# Mutations in a minibinder against archaeal ribonuclease P protein component 1

Target sequence: MREENLVYFSELIGHGISIRKSTNPTMNGKYGTVVDETKKTIIINDGKKNLVIPKENCNFEINYGEKRLEISGRVIAFRPEDRLKEHRKIERMIRKGGN

Starting binder sequence: QLKFRKVKVENELNPKKGELDLKIKVEGRKEQKVKIPVPALSKMSKRERERFVKRVENQVRVAIFLHENGFKVDKVRLTNPKHGQEVEFPIKLQ

A model of the two together, with the target as the first chain:
């Protein structure tokens, strides 16, 4: 597994994130700090308000350490604690390009 | 192939001291104890404390998972955005 894919197993809270691509184009380019996460959503604060962002149908760019990484929202559509339990499924989804 | 070890984590909250104490037992390794400063504990509700502890425990499990799979991990870090607090502590994983 590539080092850059380890972010899929970490929690997202506290990280800067932006929406790179979404099936809802009004979401593209939105960014903020992750303040909460559910199975199906990420809650970000953009400096003014909290925005609820669906995980499915979005790709994100995330600040992870000193790196900026692209992640698939479909691959992270688990509760954070469930992502580690589902590590084999997540690894398989990563190898298939995050579908 | 990803390696996965059983991890047991026990916790004790000390809100008056602003401390979270962990006992971390990784399968096949010696137990370690960690005292974590969390000054914001006194400002958290009971539910906020429970959720925060779950996040800490999960991040401990993630750190162990990464280390078992060959990545350099010597600390756990997480942020509590509501209370403006960052928590960071070392973890022994050799």
């Amino acid at each position: 597994m590539r080092e850059e894919n380890l972010v899929y197993f970490s929690e997202l809270i506290g990280h800067g994130i932006s929406i790179r691509k979404s099936t809802n184009p009004t979401m593209n380019g939105k960014y903020g700090t992750v303040v909460d996460e559910t199975k199906k959503t990420i809650i970000i604060n953009d400096g003014k308000k909290n925005l609820v962002i669906p995980k499915e149908n979005c790709n994100f760019e995330i600040n992870y350490g000193e790196k900026r990484l692209e992640i698939s929202g479909r691959v992270i559509a688990f509760r954070p604690e469930d992502r580690l339990k589902e590590h084999r499924k997540i690894e398989r989804m990563i190898r298939k390009g995050g579908n | 192939q990803l390696k996965f070890r059983k991890v047991k984590v026990e916790n004790e909250l000390n809100p008056k001291k602003g401390e979270l104490d962990l006992k971390i037992k990784v399968e096949g390794r010696k137990e370690q104890k960690v005292k974590i400063p969390v000054p914001a504990l006194s400002k958290m509700s009971k539910r906020e404390r429970e959720r925060f502890v779950k996040r800490v425990e999960n991040q401990v499990r993630v750190a162990i998972f990464l280390h078992e799979n060959g990545f350099k991990v010597d600390k756990v870090r997480l942020t509590n955005p509501k209370h403006g607090q960052e928590v960071e502590f070392p973890i022994k994983l050799q």

The site on the archaeal protein combined a largely hydrophobic patch (Met1, Leu6, Phe9, Leu84, His87), acidic residues (Glu3, Glu11, Asp36, Glu81, Glu91) and a surface formed by Ile13, Gly14 and Val35. The 94-residue binder met it mainly through its second helix and several loops.

All structures and outcomes here are unverified computational predictions, not measurements. Each mutant was made from, and compared with, the best design so far, called the incumbent. Mutated positions always belong to the binder.

## Asparagine in place of Arg55

Arg55, in the second helix, formed a salt bridge with target Glu11 and lay against Ile13. With asparagine there, predicted target engagement fell sharply. No reliable pose emerged, suggesting that a short, neutral side chain could not replace arginine's reach and charge.

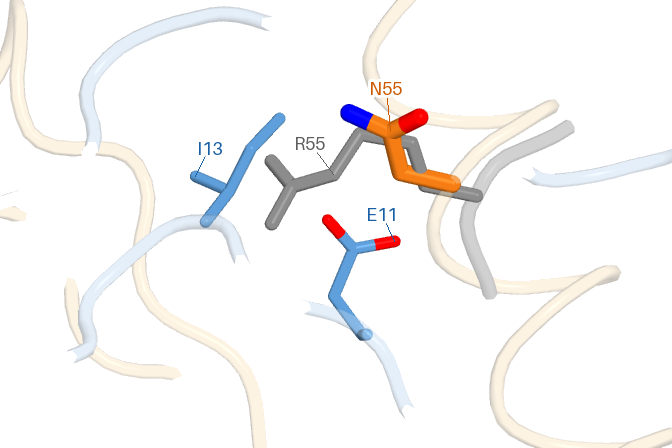
Asparagine in place of Arg55 near target Glu11 and Ile13, with the old side chain gray, the new one orange and target residues blue. These views use one predicted model apiece and draw its polar contacts as dashes; the text goes by what most predictions agree on, which may be fewer bonds.

## Aspartate in place of Leu78

Leu78, in the fourth strand, grazed target Glu11. Engineered into the incumbent, aspartate loosened predicted binding. It made no stable contact, the pose shifted, and the binder's Arg55 lost its salt bridge. Added negative charge near Glu11 may have contributed.

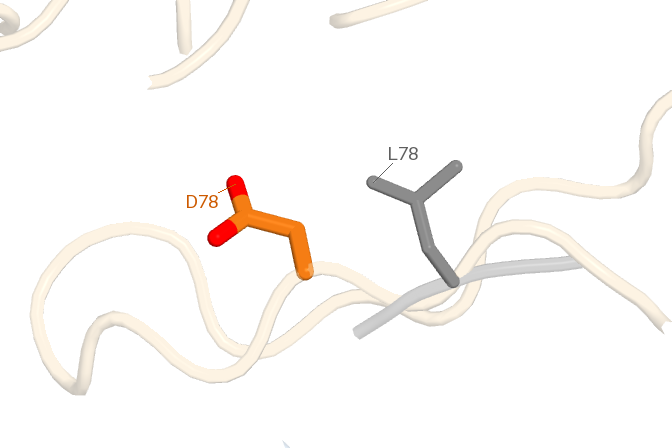
Aspartate in place of Leu78, with the old binder superimposed on the new pose.

## Lysine in place of Phe4, isoleucine in place of Val76

Phe4, in the N-terminal loop, rested on target Leu84 and His87, while Val76, in the fourth strand, had no stable partner. The predicted effect on binding was neutral. Lys4 only brushed target Leu84, Lys85 and His87, and Ile76 stayed out of contact, so the aromatic ring appeared dispensable.

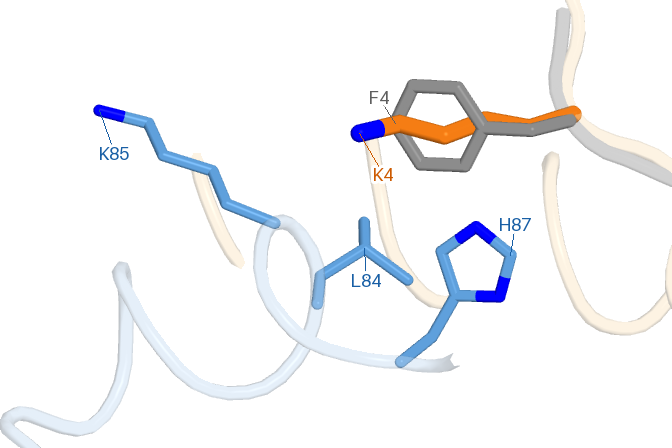
Lysine in place of Phe4 near target Leu84, Lys85 and His87.

## Histidine in place of Gln1, leucine in place of Phe4

Gln1 had no stable contact, and Phe4 lay on target Leu84 and His87. Modelled engagement improved, and this mutant became the incumbent. Leu4 kept both partners and His1 grazed target Glu91. The binder's Leu2 traded target His87 for Phe9, and its Phe71 reached Met1. The terminus may have settled more snugly, though neither mutation was tested alone.

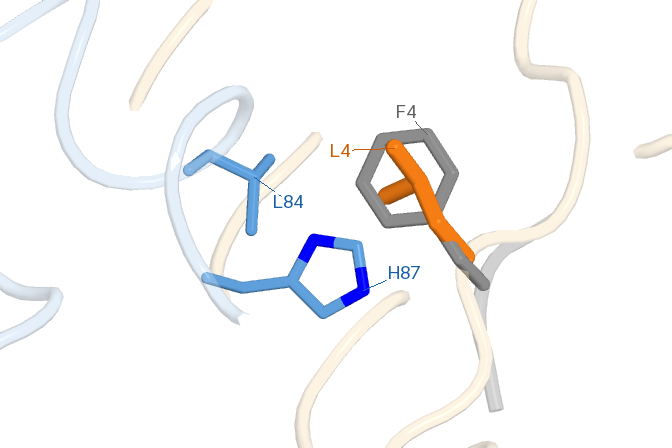
Leucine in place of Phe4 beside target Leu84 and His87.

## Serine in place of Phe71, asparagine in place of Leu78

Phe71, in a loop, covered target Met1 and Leu6, and Leu78 skimmed Glu11. Introduced together, the mutations weakened predicted binding. Ser71 only grazed Leu6, Asn78 had no stable partner, and the binder's Gln59 lost its hydrogen bond to the Glu11 backbone. Either small polar replacement could have been responsible.

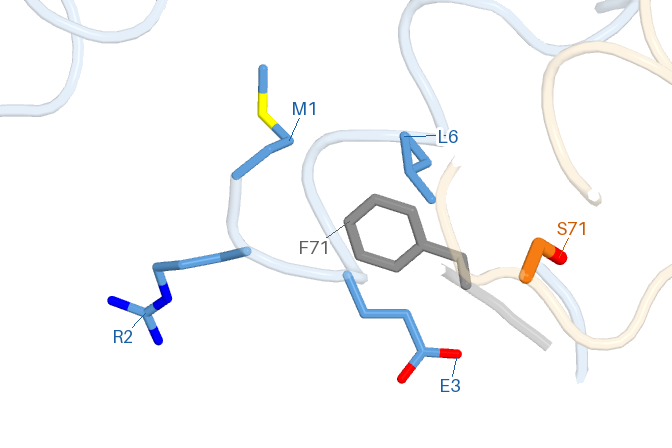
Serine in place of Phe71 near target Met1, Glu3 and Leu6.

## Lysine in place of Phe71

Here the contact between Phe71 and target Met1 and Leu6 was altered alone. The effect on computed binding was neutral, and the incumbent stayed. Lys71 lightly touched target Glu3, Leu6 and Tyr64. A long, positive side chain near Glu3 may have offset the lost packing.

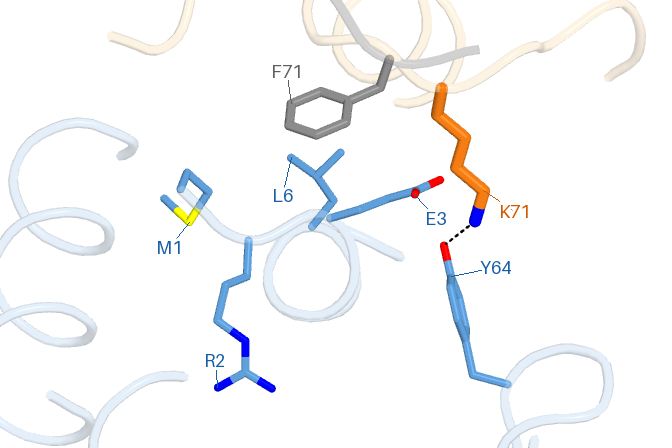
Lysine in place of Phe71 near target Met1, Glu3, Leu6 and Tyr64.

## Lysine in place of Gln59

Gln59, in the second helix, lay against target Glu11 and hydrogen-bonded to its backbone. Lysine reduced predicted engagement. It formed a salt bridge with Glu11 but lost the backbone bond, suggesting that the amide's precise geometry was worth more than an added charge pair.

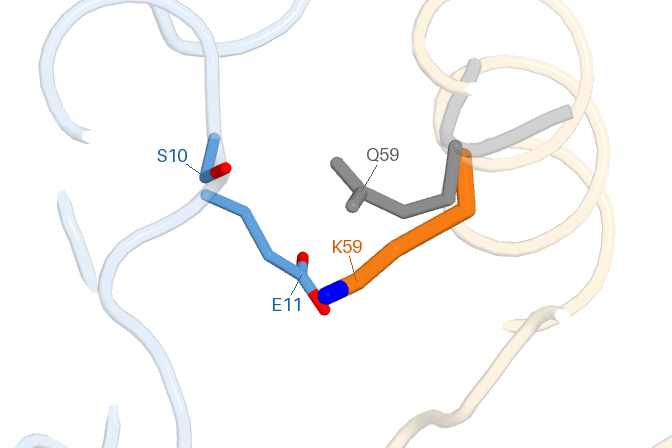
Lysine in place of Gln59 beside target Ser10 and Glu11.

## Phenylalanine in place of Arg61

Arg61, also in the second helix, made glancing contact with target Leu84. Placed in the incumbent, phenylalanine loosened modelled binding. Its contact with Leu84 was equally faint, so the contacts did not explain the loss.

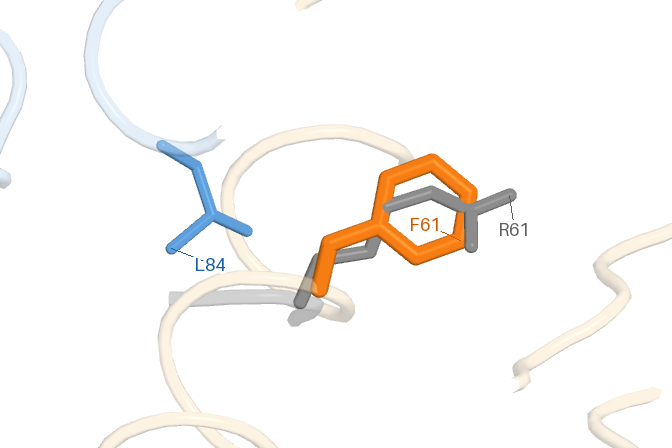
Phenylalanine in place of Arg61 near target Leu84.

## Valine in place of Leu2, lysine in place of Leu4

Leu2 nestled against target Met1, Phe9 and Glu91, and Leu4 against Leu84 and His87. The predicted effect was detrimental. Neither replacement held a stable contact, and the binder's Gln59 lost its backbone bond. Lys4 had been tolerated earlier, which cast suspicion on the shorter Val2, although that was in a different background.

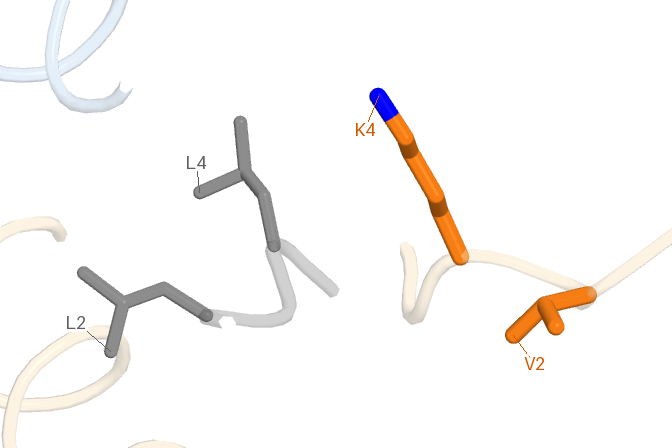
Valine in place of Leu2 and lysine in place of Leu4, with the old binder superimposed on the new pose.

## Glutamine in place of Leu66, lysine in place of Phe71

Leu66, in the second helix, touched target Leu6, and Phe71 touched Met1 and Leu6. Predicted engagement improved, and both mutations were carried forward. Gln66 still lay against Leu6 and hydrogen-bonded to its backbone and to target Tyr64. Lys71 packed against Glu3 and Tyr64, also bonding to the latter, while the binder's Gln59 gained a hydrogen bond to target Ser10. Because Lys71 alone had been neutral, the gain probably came from Gln66 or from the pair's shared polar network.

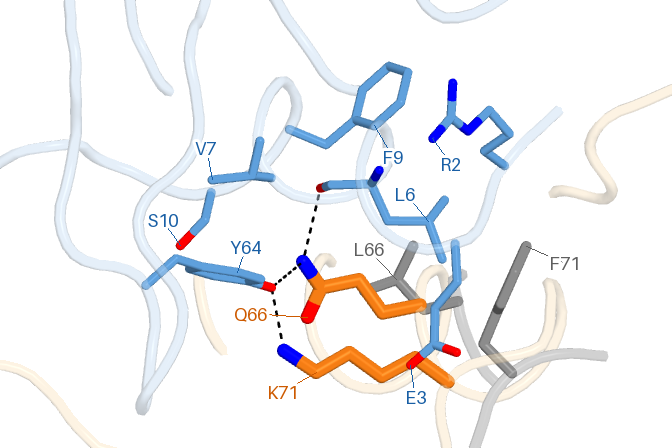
Glutamine in place of Leu66 and lysine in place of Phe71 near target Glu3, Leu6, Ser10 and Tyr64.

## Asparagine in place of Gly18

Gly18, in the second strand, had no stable target contact. Built into the incumbent, asparagine preserved predicted binding but was not retained. It likewise stayed clear of the target, which probably explained its lack of effect.

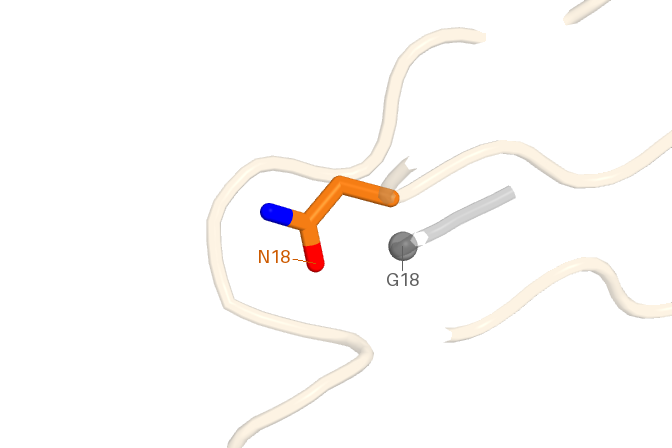
Asparagine in place of Gly18, with no target residue close enough to be drawn.

## Phenylalanine in place of both Leu2 and Asn58

Leu2 contacted target Met1, Phe9, His87 and Glu91, and Asn58, in the second helix, contacted Glu81. The modelled effect was strongly detrimental. Both rings found additional partners, Phe2 reaching target Asn5 and Leu6, and Phe58 reaching Glu11, Pro80 and Leu84. However, the binder's Gln59 lost its bonds to Ser10 and the Glu11 backbone, despite forming a different one to Glu11. The added bulk may have disturbed the helix's fit.

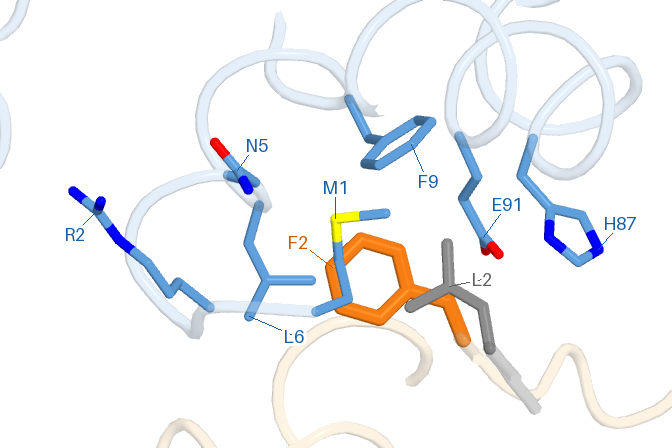
Phenylalanine in place of Leu2 among target Met1, Leu6, Phe9, His87 and Glu91.

## Methionine in place of Arg55, tryptophan in place of Lys71

Arg55 paired with target Glu11 and touched Ile13, while Lys71 engaged Glu3 and Tyr64. Computed engagement declined. Met55 only skimmed its partners, and Trp71 spread over target Glu3, Leu6, Val7 and Tyr64 without the hydrogen bond. Broader packing apparently did not repay the lost polar interactions.

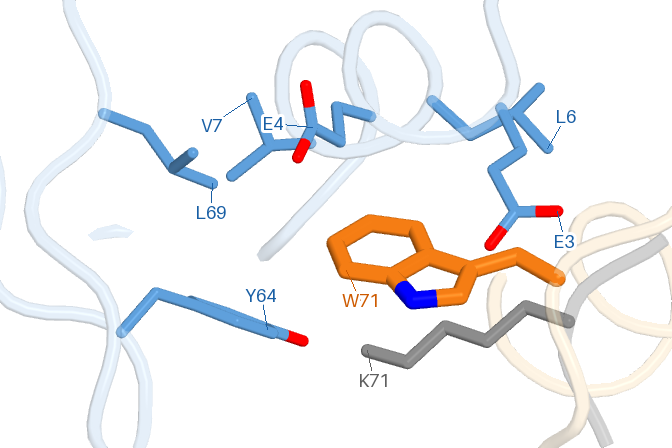
Tryptophan in place of Lys71 near target Glu3, Leu6, Val7 and Tyr64.

## Histidine in place of Gly70, lysine in place of Leu78

Gly70, in a loop, lightly touched target Glu3, as Leu78 did Glu11. Engineered into the incumbent, these mutations greatly loosened predicted binding. His70 made no stable contact. Lys78 formed a salt bridge with Glu11, while the binder's Arg55 left Glu11 and Ile13 for target Asp36. Lysine may have displaced the arginine, although losing glycine could also have strained the loop.

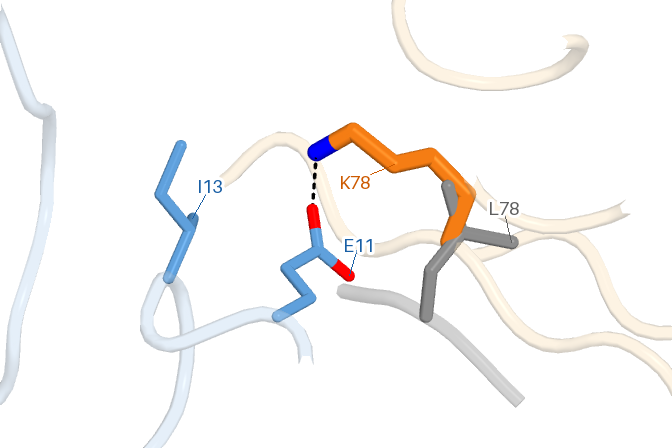
Lysine in place of Leu78 beside target Glu11 and Ile13.

## Glycine in place of Gln66, tyrosine in place of Lys71

Gln66 bonded to the target's Leu6 backbone and Tyr64, and Lys71 engaged Glu3 and Tyr64. The effect on predicted binding was severely unfavorable. Gly66 only brushed target Met1 and Leu6, Tyr71 had no stable partner, and the pose shifted, pulling the binder's Leu2 off Met1, Phe9 and Glu91. The polar network had probably helped hold the binder in register.

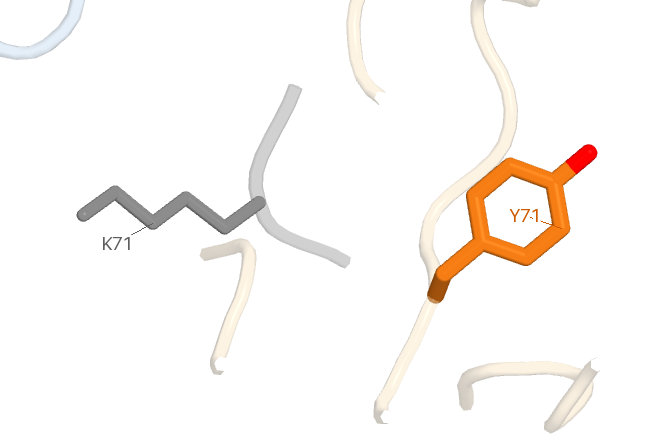
Tyrosine in place of Lys71, with the old binder superimposed on the new pose.

## Isoleucine in place of Asn80

Asn80, in the fourth strand, had no stable target contact. Isoleucine improved predicted engagement and entered the incumbent. It made no stable contact either, leaving the gain unexplained at the interface. Its preference for strands may have steadied the neighboring binder residues Thr79 and Pro81, which did touch the target.

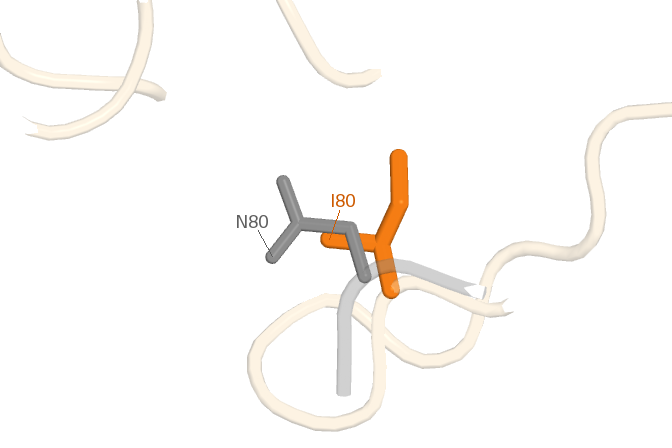
Isoleucine in place of Asn80, with no target residue close enough to be drawn.

## Isoleucine in place of Leu2, glutamate in place of Arg61

Leu2 lay among target Met1, Phe9, His87 and Glu91, and Arg61 grazed Leu84. Together, the mutations weakened modelled binding. Ile2 missed Phe9, while Glu61 still only grazed Leu84. Either altered branching or negative charge facing an acidic site could have been at fault.

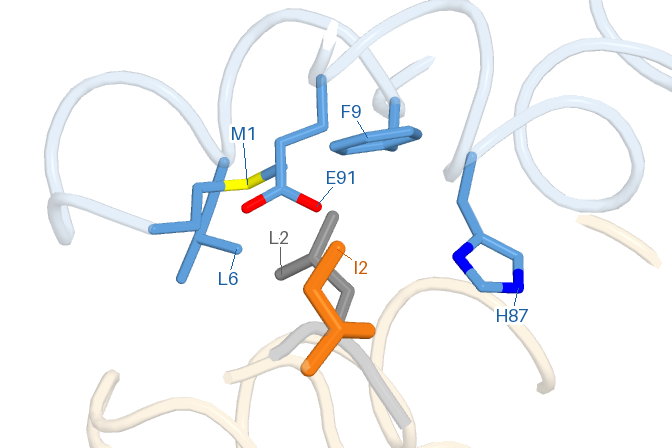
Isoleucine in place of Leu2 near target Met1, Phe9, His87 and Glu91.

## Tyrosine in place of Leu4, aspartate in place of Asn58

Leu4 rested on target Leu84 and His87, and Asn58 on Glu81. The predicted effect was markedly detrimental. Tyr4 kept both partners, but Asp58 brought its negative charge close to Glu81. Repulsion was a plausible cause, though it was not isolated.

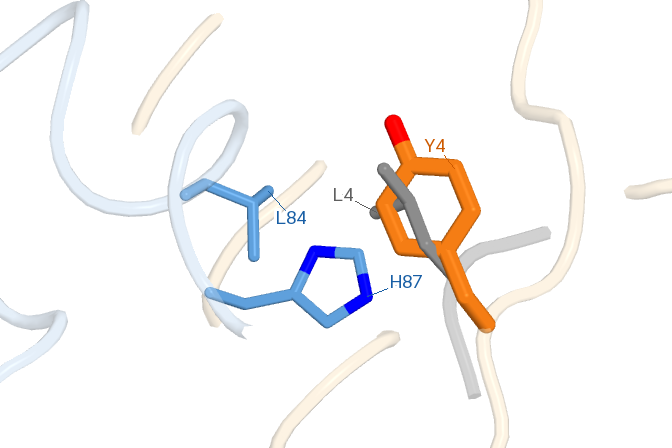
Tyrosine in place of Leu4 beside target Leu84 and His87.

## Lysine in place of Leu2, asparagine in place of Leu4

The two leucines jointly covered target Met1, Phe9, Leu84, His87 and Glu91. Predicted engagement fell when they were replaced. Lys2 had no stable contact and Asn4 only brushed target His87 and Arg88, suggesting that polar side chains at both positions left the hydrophobic patch uncovered.

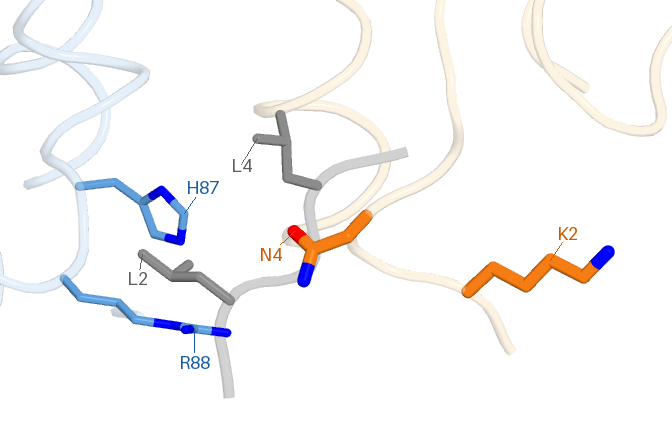
Lysine in place of Leu2 and asparagine in place of Leu4 near target His87 and Arg88, with the old binder superimposed on the new pose.

## The final design and what the target favored

The best design carried His1, Leu4, Gln66, Lys71 and Ile80. Its interface was modelled with confidence, and its predicted binding was far better than that of the starting binder.

Final binder sequence: HLKLRKVKVENELNPKKGELDLKIKVEGRKEQKVKIPVPALSKMSKRERERFVKRVENQVRVAIFQHENGKKVDKVRLTIPKHGQEVEFPIKLQ

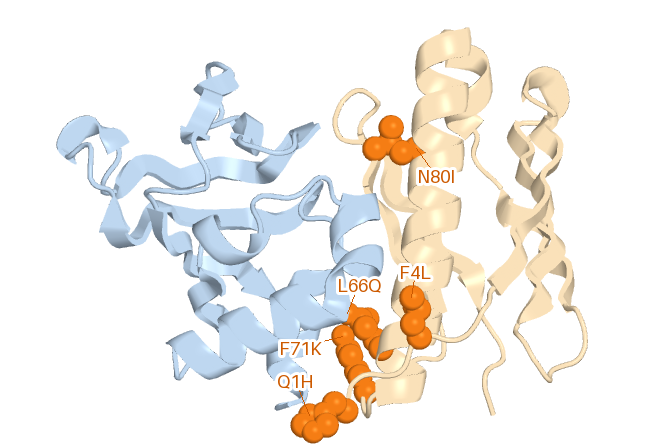
The final complex, with the target pale blue, the binder pale orange and side chains that differ from the start as orange spheres.

The predictions favored hydrophobic cover for the target's Met1, Phe9, Leu84 and His87, supplied by binder leucines at positions 2 and 4 together with the unmutated Val62 and Phe65. Around target Glu11, they favored arginine at binder position 55 for the salt bridge and glutamine at 59 for the backbone hydrogen bond. Near target Glu3, Leu6 and Tyr64, they favored long side chains able to pack and hydrogen-bond, namely Gln66 with Lys71. Neutral Asn58 suited target Glu81, and Ile80 helped without touching the target. Binder Arg51 on target Asp36, Thr79 on Gly14, and Pro81 on Ile13 and Val35 completed the interface but went untested.

The predictions disfavored every mutant that replaced binder Leu2, Arg55, Asn58, Arg61 or Leu78, although many of these carried a second mutation. They argued against acidic side chains near the target's glutamates, and against extra bulk or new salt bridges that cost an existing polar interaction.